The target is a bacterial (S)-ureidoglycine aminohydrolase cupin domain-containing protein. Its site spans several strands and the neighbouring loops, where acidic and basic side chains mix with a few hydrophobic ones. The binder is a 122-residue nanobody (VHH).

Target sequence: MIDLSVFTALSGIDLGQLKDKPTTLNPGQQEAAHSLWTSPDGVLEIGLWECTPGQFTADRSAAAEFCYFLEGRIVMTHLDGTKKTLGPGDAIMLPKGWKGTWEIQEHTRKIFVFFEG

Starting nanobody sequence: EVQLVESGGGLVQPGGSLRLSCAASGFTISSYRMSWVRQAPGKGLEWIGRINYKGYINYNPSLESLVTISRDNSKNTLYLQMNSLRAEDTATYYCARNDIFNFPDPLGFDYWGQGTTVTVSS

Folding the sequences together gives this model.
């Protein structure tokens, strides 16, 4: 028997208590996350994340990440200075090895897929 | 309380091998993603690799041929085997537990140890 996992009203799911973001460059920036699904081997994880305005560093040396943004405004800067601006309805694929910064310009929520393989 | 205690560091000649241990207490090591990281003198942190709670291991590609991560669940201990050591491998080595909130970031840790120092020198 196959059970299908269905997730609805993603913008409205309560992600729990906001916590300080450890990689922030702007003290007081907070985040929350909620796992929606993890593969049996733990290599794939699908979840929701939200974050308050500010900048933080990010390093995807351990895993690739696909992001689809539900709310907010984000500027991502790659190490070479290239910038990408994203908002609701936009997606980005951060390949394994990507490093850079994220600037959260408005309260932001995304669905993500984390892939360690 | 959560504790991570690294051991096994020391002086080793170039070309040598060394096995580091990380004894965990206050939690079950196989229920978390666990990482090894290192910091050479005057440098930033460098992620070495991670074992997830199902046993899948992901390495920093630049170090993959030099290191092997393993875990002994009965001893609640994480291991790092290092081979063919070079002077540039001189560093303090840390084990760390990945934070549930920051699992997409390889350096997103909620606990880590005090480290064990490896010196590679003739």

Numbering is sequential along each chain and follows no antibody scheme. All mutations are in the binder, and each mutant is compared with the working design, the best found up to that point. Structures and outcomes alike are computed rather than measured, and real binding may differ.

D105Q replaces a CDR3 aspartate that only grazes target T23, T57, A58, D59 and R60. The mutation is predicted to hurt binding. The mutant cannot be placed reliably on the target. The aspartate's faint contacts explain little, although its charge may be useful near target R60.

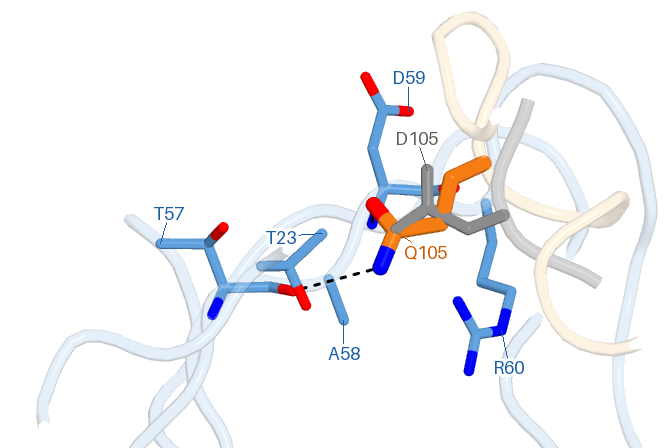
D105Q is shown with the old side chain in gray, the new one in orange, and target T23, T57, A58, D59 and R60 in blue. Throughout, dashed lines are the polar contacts of just the one model drawn; the text goes by what most predictions agree on, which may be fewer bonds.

D105S puts a small hydroxyl side chain at the same lightly engaged position. Put simply, the binder is expected to stick less tightly. Its placement is again uncertain. Since longer and shorter neutral residues both fall short, charge may matter more than size.

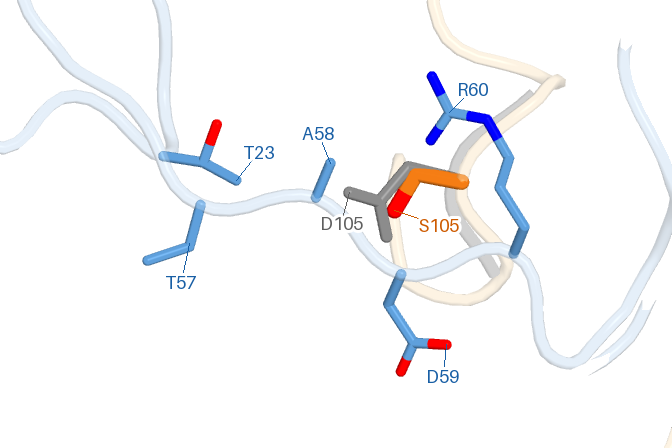
D105S is shown beside target T23, D59 and R60.

N58R alters a CDR2 asparagine that hydrogen-bonds to target K96 and the backbone of target A62 and E116. Introducing it brings a decline in predicted binding. No dependable complex emerges. Arginine is probably too long to preserve those bonds, and may repel target K96.

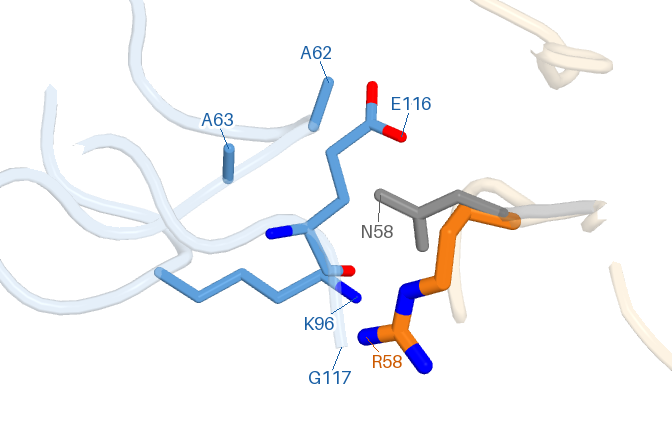
N58R is laid onto the earlier design's pose near target A62, K96 and E116.

N102R/D105R changes binder D105 together with N102, a CDR3 residue that hydrogen-bonds to target K21 and E31 and rests against target P22. Placed in the working design, the pair shifts modelled binding unfavorably. The binding mode is unresolved, and this mutant cannot apportion the loss between the arginines.

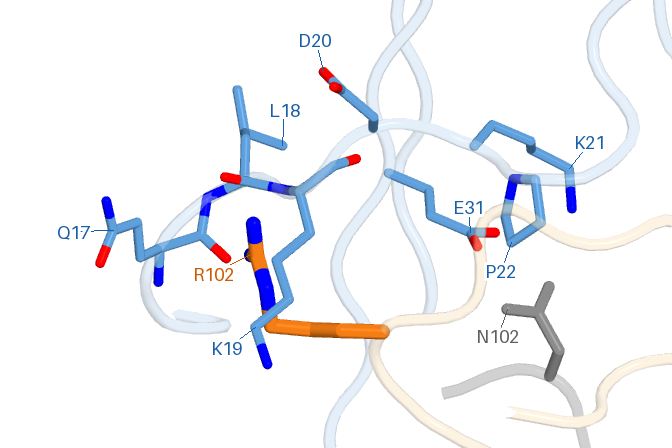
N102R is laid onto the earlier design's pose near target K19, K21, P22 and E31.

D105R alone reverses the charge of the aspartate lying near target D59 and R60. The binding prediction is a loss. No trustworthy contacts are available, but the result fits a preference for negative charge here. The starting sequence remains the working design.

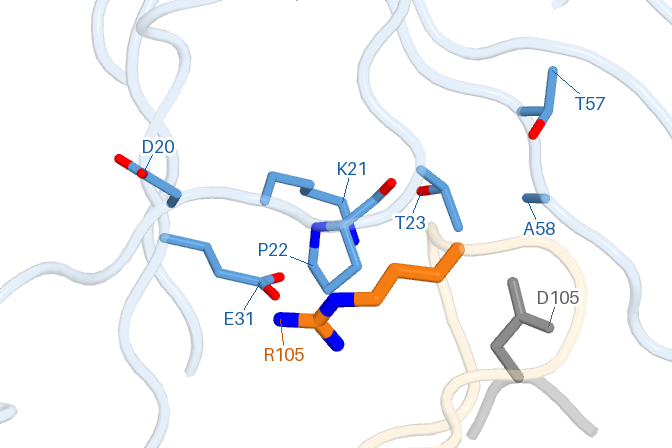
D105R is laid onto the earlier design's pose near target K21, T23 and A58.

F103R exchanges a CDR3 phenylalanine that lies against target E45, F112 and F114. It is predicted to help binding greatly and is carried forward. The arginine forms a salt bridge with target E45 and still touches target F114, so it probably suits a patch that is both acidic and aromatic. Elsewhere, binder R33, D99 and F101 gain contact with target F114, P22 and E31, respectively, while binder N52 loses its hydrogen bond to the target D41 backbone.

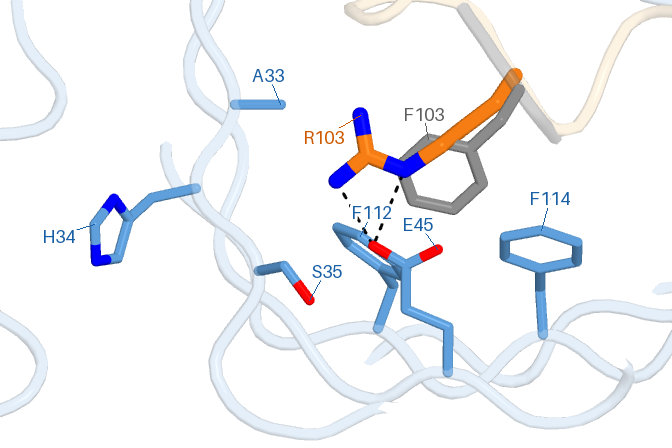
F103R is shown with target E45, F112 and F114.

P104G removes a CDR3 proline ring that contacts target R60, E65 and F114. In short, the binder is expected to hold far less tightly. The mutant has no well-defined position on the target. Glycine gives up both packing and backbone rigidity, which the loop may need in this particular sequence context.

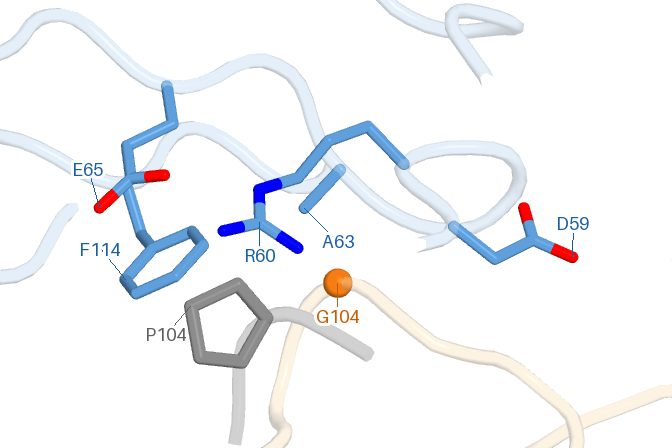
P104G is shown with target R60, E65 and F114.

P106V replaces another CDR3 proline, which sits against target D59 and A62. Its introduction improves computed binding, and it joins F103R in the working design. Valine adds contact with target S61 and a main-chain hydrogen bond with target D59, plausibly because it has the backbone NH that proline lacks. Binder D105 gains a salt bridge with target R60 and escapes the like charge of target D59, although binder R33 loses its salt bridge with target E45.

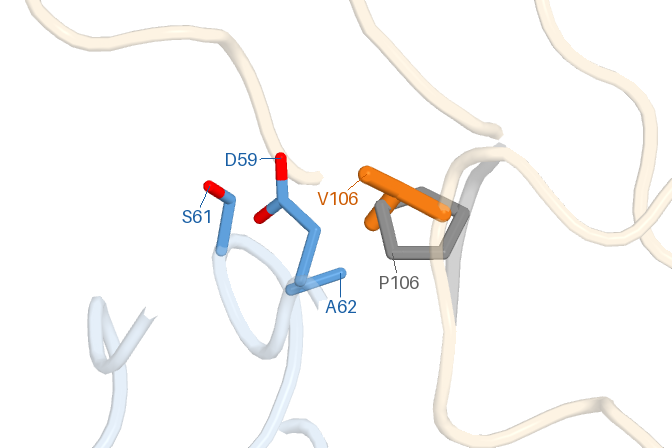
P106V is shown with target D59, S61 and A62.

D99R reverses the charge of a CDR3 aspartate that forms a salt bridge with target K19, touches target P22 and lies near the like-charged target E31. In the working design, it shifts predicted binding sharply downward. No reliable arrangement is found. Pairing with target K19 apparently outweighs anything arginine could gain from target E31.

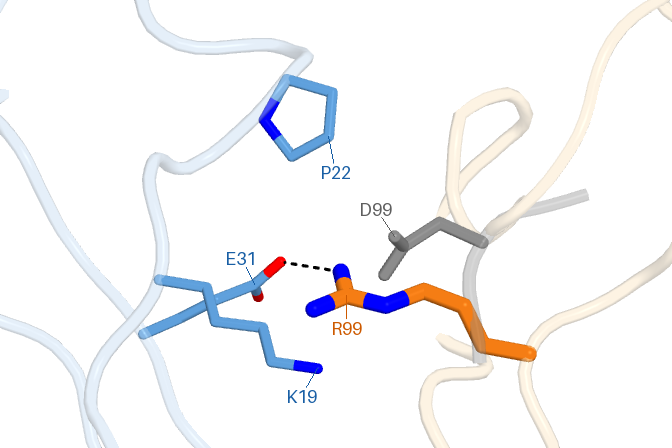
D99R is shown with target K19, P22 and E31.

R33P replaces a CDR1 arginine that contacts target F114 and forms a salt bridge with target E116. The computed verdict on binding is a loss. Proline makes no lasting contact with the target. Binder D99 also loses its salt bridge to target K19, and binder N102 its contacts with target K21 and P22, suggesting that the disturbance spreads to CDR3.

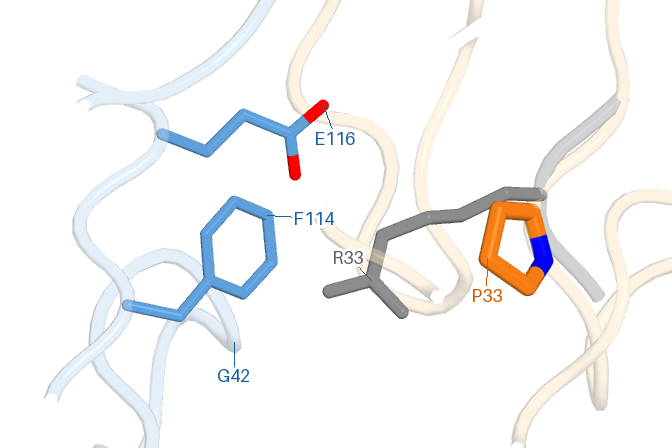
R33P is shown with target G42, F114 and E116.

R103N/D105W changes two charged residues. Binder R103 pairs with target E45, while binder D105 pairs with target R60, touches target A58 and hydrogen-bonds to the target D59 backbone. The combination is predicted to hurt binding severely. The complex is poorly defined. Removing both salt bridges is a likely cause, and tryptophan's bulk may contribute, but the effects cannot be separated.

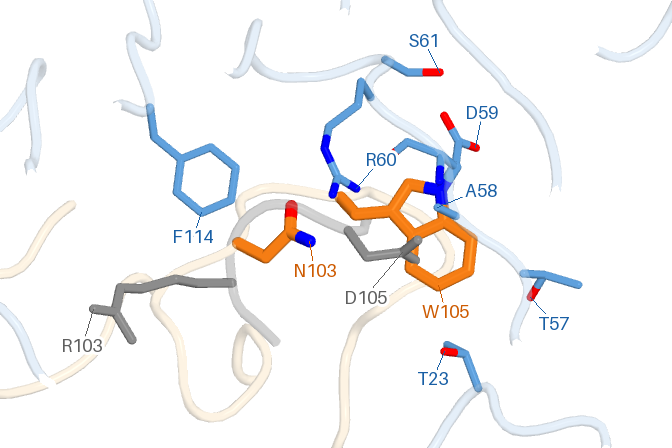
R103N/D105W is shown with target A58, D59, R60 and F114.

F101Y/V106I enlarges two CDR3 side chains. Binder F101 lies across target K19, E31, A32 and A33, and binder V106 meets target D59, S61 and A62. Simply put, the binder is expected to stick about as before, and neither mutation is kept. Tyrosine adds a hydrogen bond to the target Q17 backbone, isoleucine reproduces valine's contacts, and binder N102 loses touch with target P22. Both positions seem to tolerate a little extra bulk.

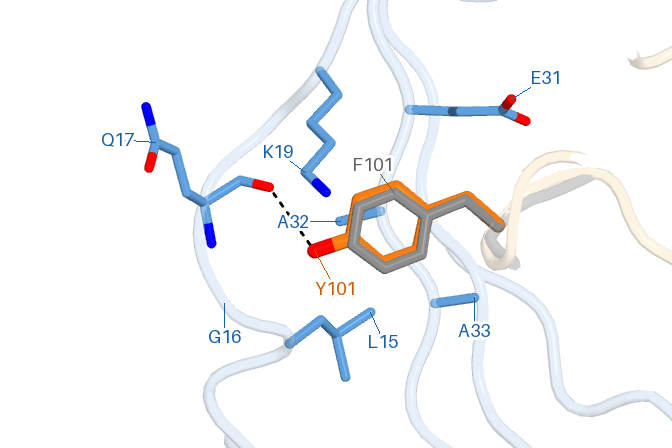
F101Y is shown with target Q17, K19, E31, A32 and A33.

Y56Q replaces a CDR2 tyrosine that leans on target V43 and G117. Introducing it produces a steep decline in modelled binding. The mutant cannot be positioned with confidence. A flexible, polar glutamine probably cannot supply the broad packing surface of the ring.

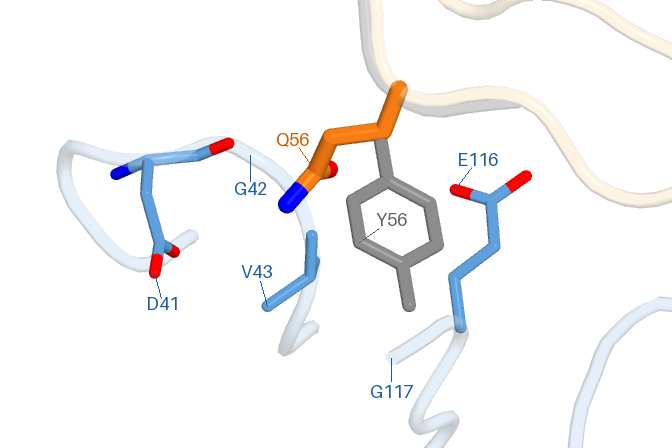
Y56Q is laid onto the earlier design's pose near target V43, E116 and G117.

N102H alters the asparagine that now hydrogen-bonds to target K21 and T23 and touches target P22. When placed in the working design, it moves predicted binding unfavorably. Histidine keeps the contacts with target K21 and P22 and trades the bond to target T23 for a bond and packing with target E31. These contacts do not clearly explain the decline.

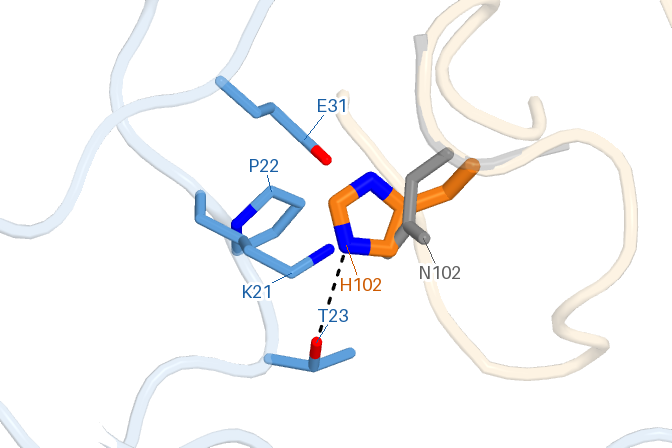
N102H is shown with target K21, P22, T23 and E31.

N102D/P104G makes that same asparagine acidic and removes the proline lying against target R60, E65 and F114. The binding prediction is a gain, and both mutations enter the working design. Binder D102 forms a salt bridge with target K21, despite sitting near the like-charged target E31, and the backbone of binder G104 hydrogen-bonds to target R60. Binder R33 regains its salt bridge with target E45 but leaves target F114, binder R103 reaches target F112, and binder D105 loses its salt bridge with target R60. P104G alone fared far worse before P106V was present, so its effect seems to depend on its neighbours, and neither mutation can be credited separately.

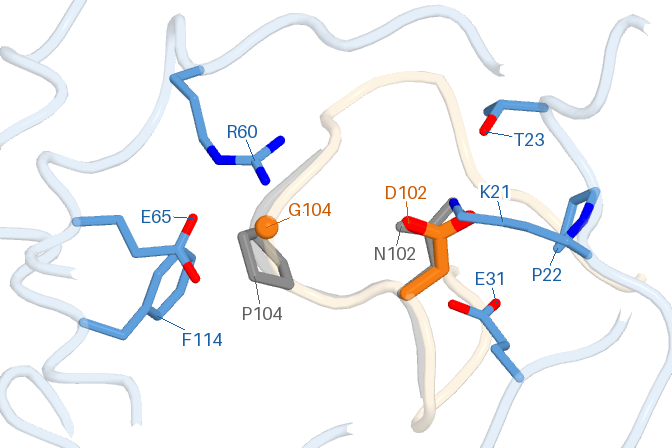
N102D/P104G is shown with target K21, P22, E31, R60 and F114.

D105S/V106N changes two residues that each hydrogen-bond to the target D59 backbone. Binder D105 also contacts target T23 and A58, and binder V106 contacts target S61 and A62. The pair is predicted to harm binding greatly. Serine only brushes the target, and asparagine hydrogen-bonds to target D59 without valine's packing. Binder D102 also loses contact with target P22. Together, the mutations probably loosen this stretch of CDR3.

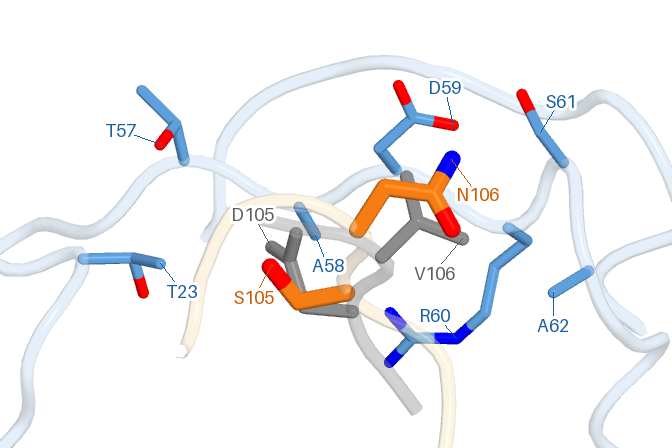
D105S/V106N is shown with target T23, D59, R60, S61 and A62.

F101A removes the ring that covers target K19, E31, A32 and A33. In plain terms, the binder is expected to hold about as tightly as before, and the working design keeps phenylalanine. Alanine still touches target E31 and A32, and binder Y53 gains contact with target T38. The ring thus appears to contribute little net benefit.

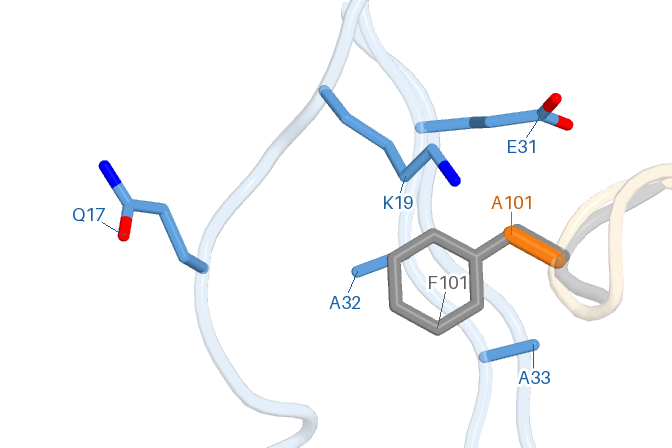
F101A is shown with target K19, E31, A32 and A33.

F101K puts a positive charge in place of the same ring, beside target K19 and E31. With it comes a large decline in predicted binding. No convincing complex is obtained. Because alanine is tolerated, as is tyrosine alongside V106I, the likely problem is the charge, through repulsion from target K19 or the cost of partly burying it.

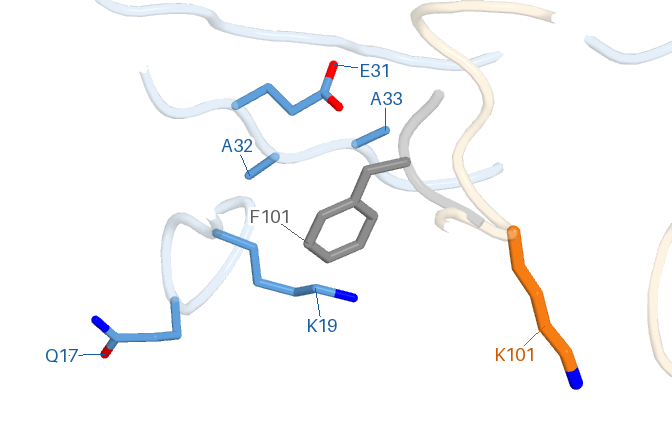
F101K is laid onto the earlier design's pose near target Q17, K19 and E31.

The best design overall is N102D/F103R/P104G/V106 in its altered CDR3 stretch, that is, N102D/F103R/P104G/P106V relative to the start. It is predicted to bind far better than the starting nanobody, and its interface is modelled with confidence.

Final nanobody sequence: EVQLVESGGGLVQPGGSLRLSCAASGFTISSYRMSWVRQAPGKGLEWIGRINYKGYINYNPSLESLVTISRDNSKNTLYLQMNSLRAEDTATYYCARNDIFDRGDVLGFDYWGQGTTVTVSS

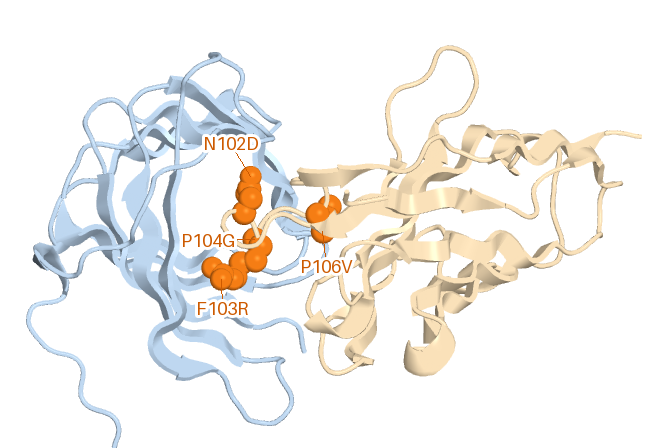
The final complex is shown with the target in pale blue, the binder in pale orange, and side chains that differ from the start as orange spheres.

The predictions favor a binder that matches this site's charges patch by patch. Arginines at binder positions 33, 50 and 103 serve the acidic patch of target E45 and E116, with binder R103 also lying against target F112 and F114. Aspartates at binder positions 99 and 102 pair with target K19 and K21. Along target D59 to A62, the preference is for aspartate at binder position 105 and a branched hydrophobic residue with a backbone NH, valine or isoleucine, at 106. In CDR2, the aromatic Y56 and the compact, hydrogen-bonding N58 are worth retaining. Binder position 101 accepts small or aromatic uncharged residues, whereas glycine at 104 is supported only in the company of binder D102 and V106. The predictions disfavor positive charge at binder positions 58, 99, 101 and 105, proline at 33, histidine at 102, glutamine at 56, and loss of the acid at 105.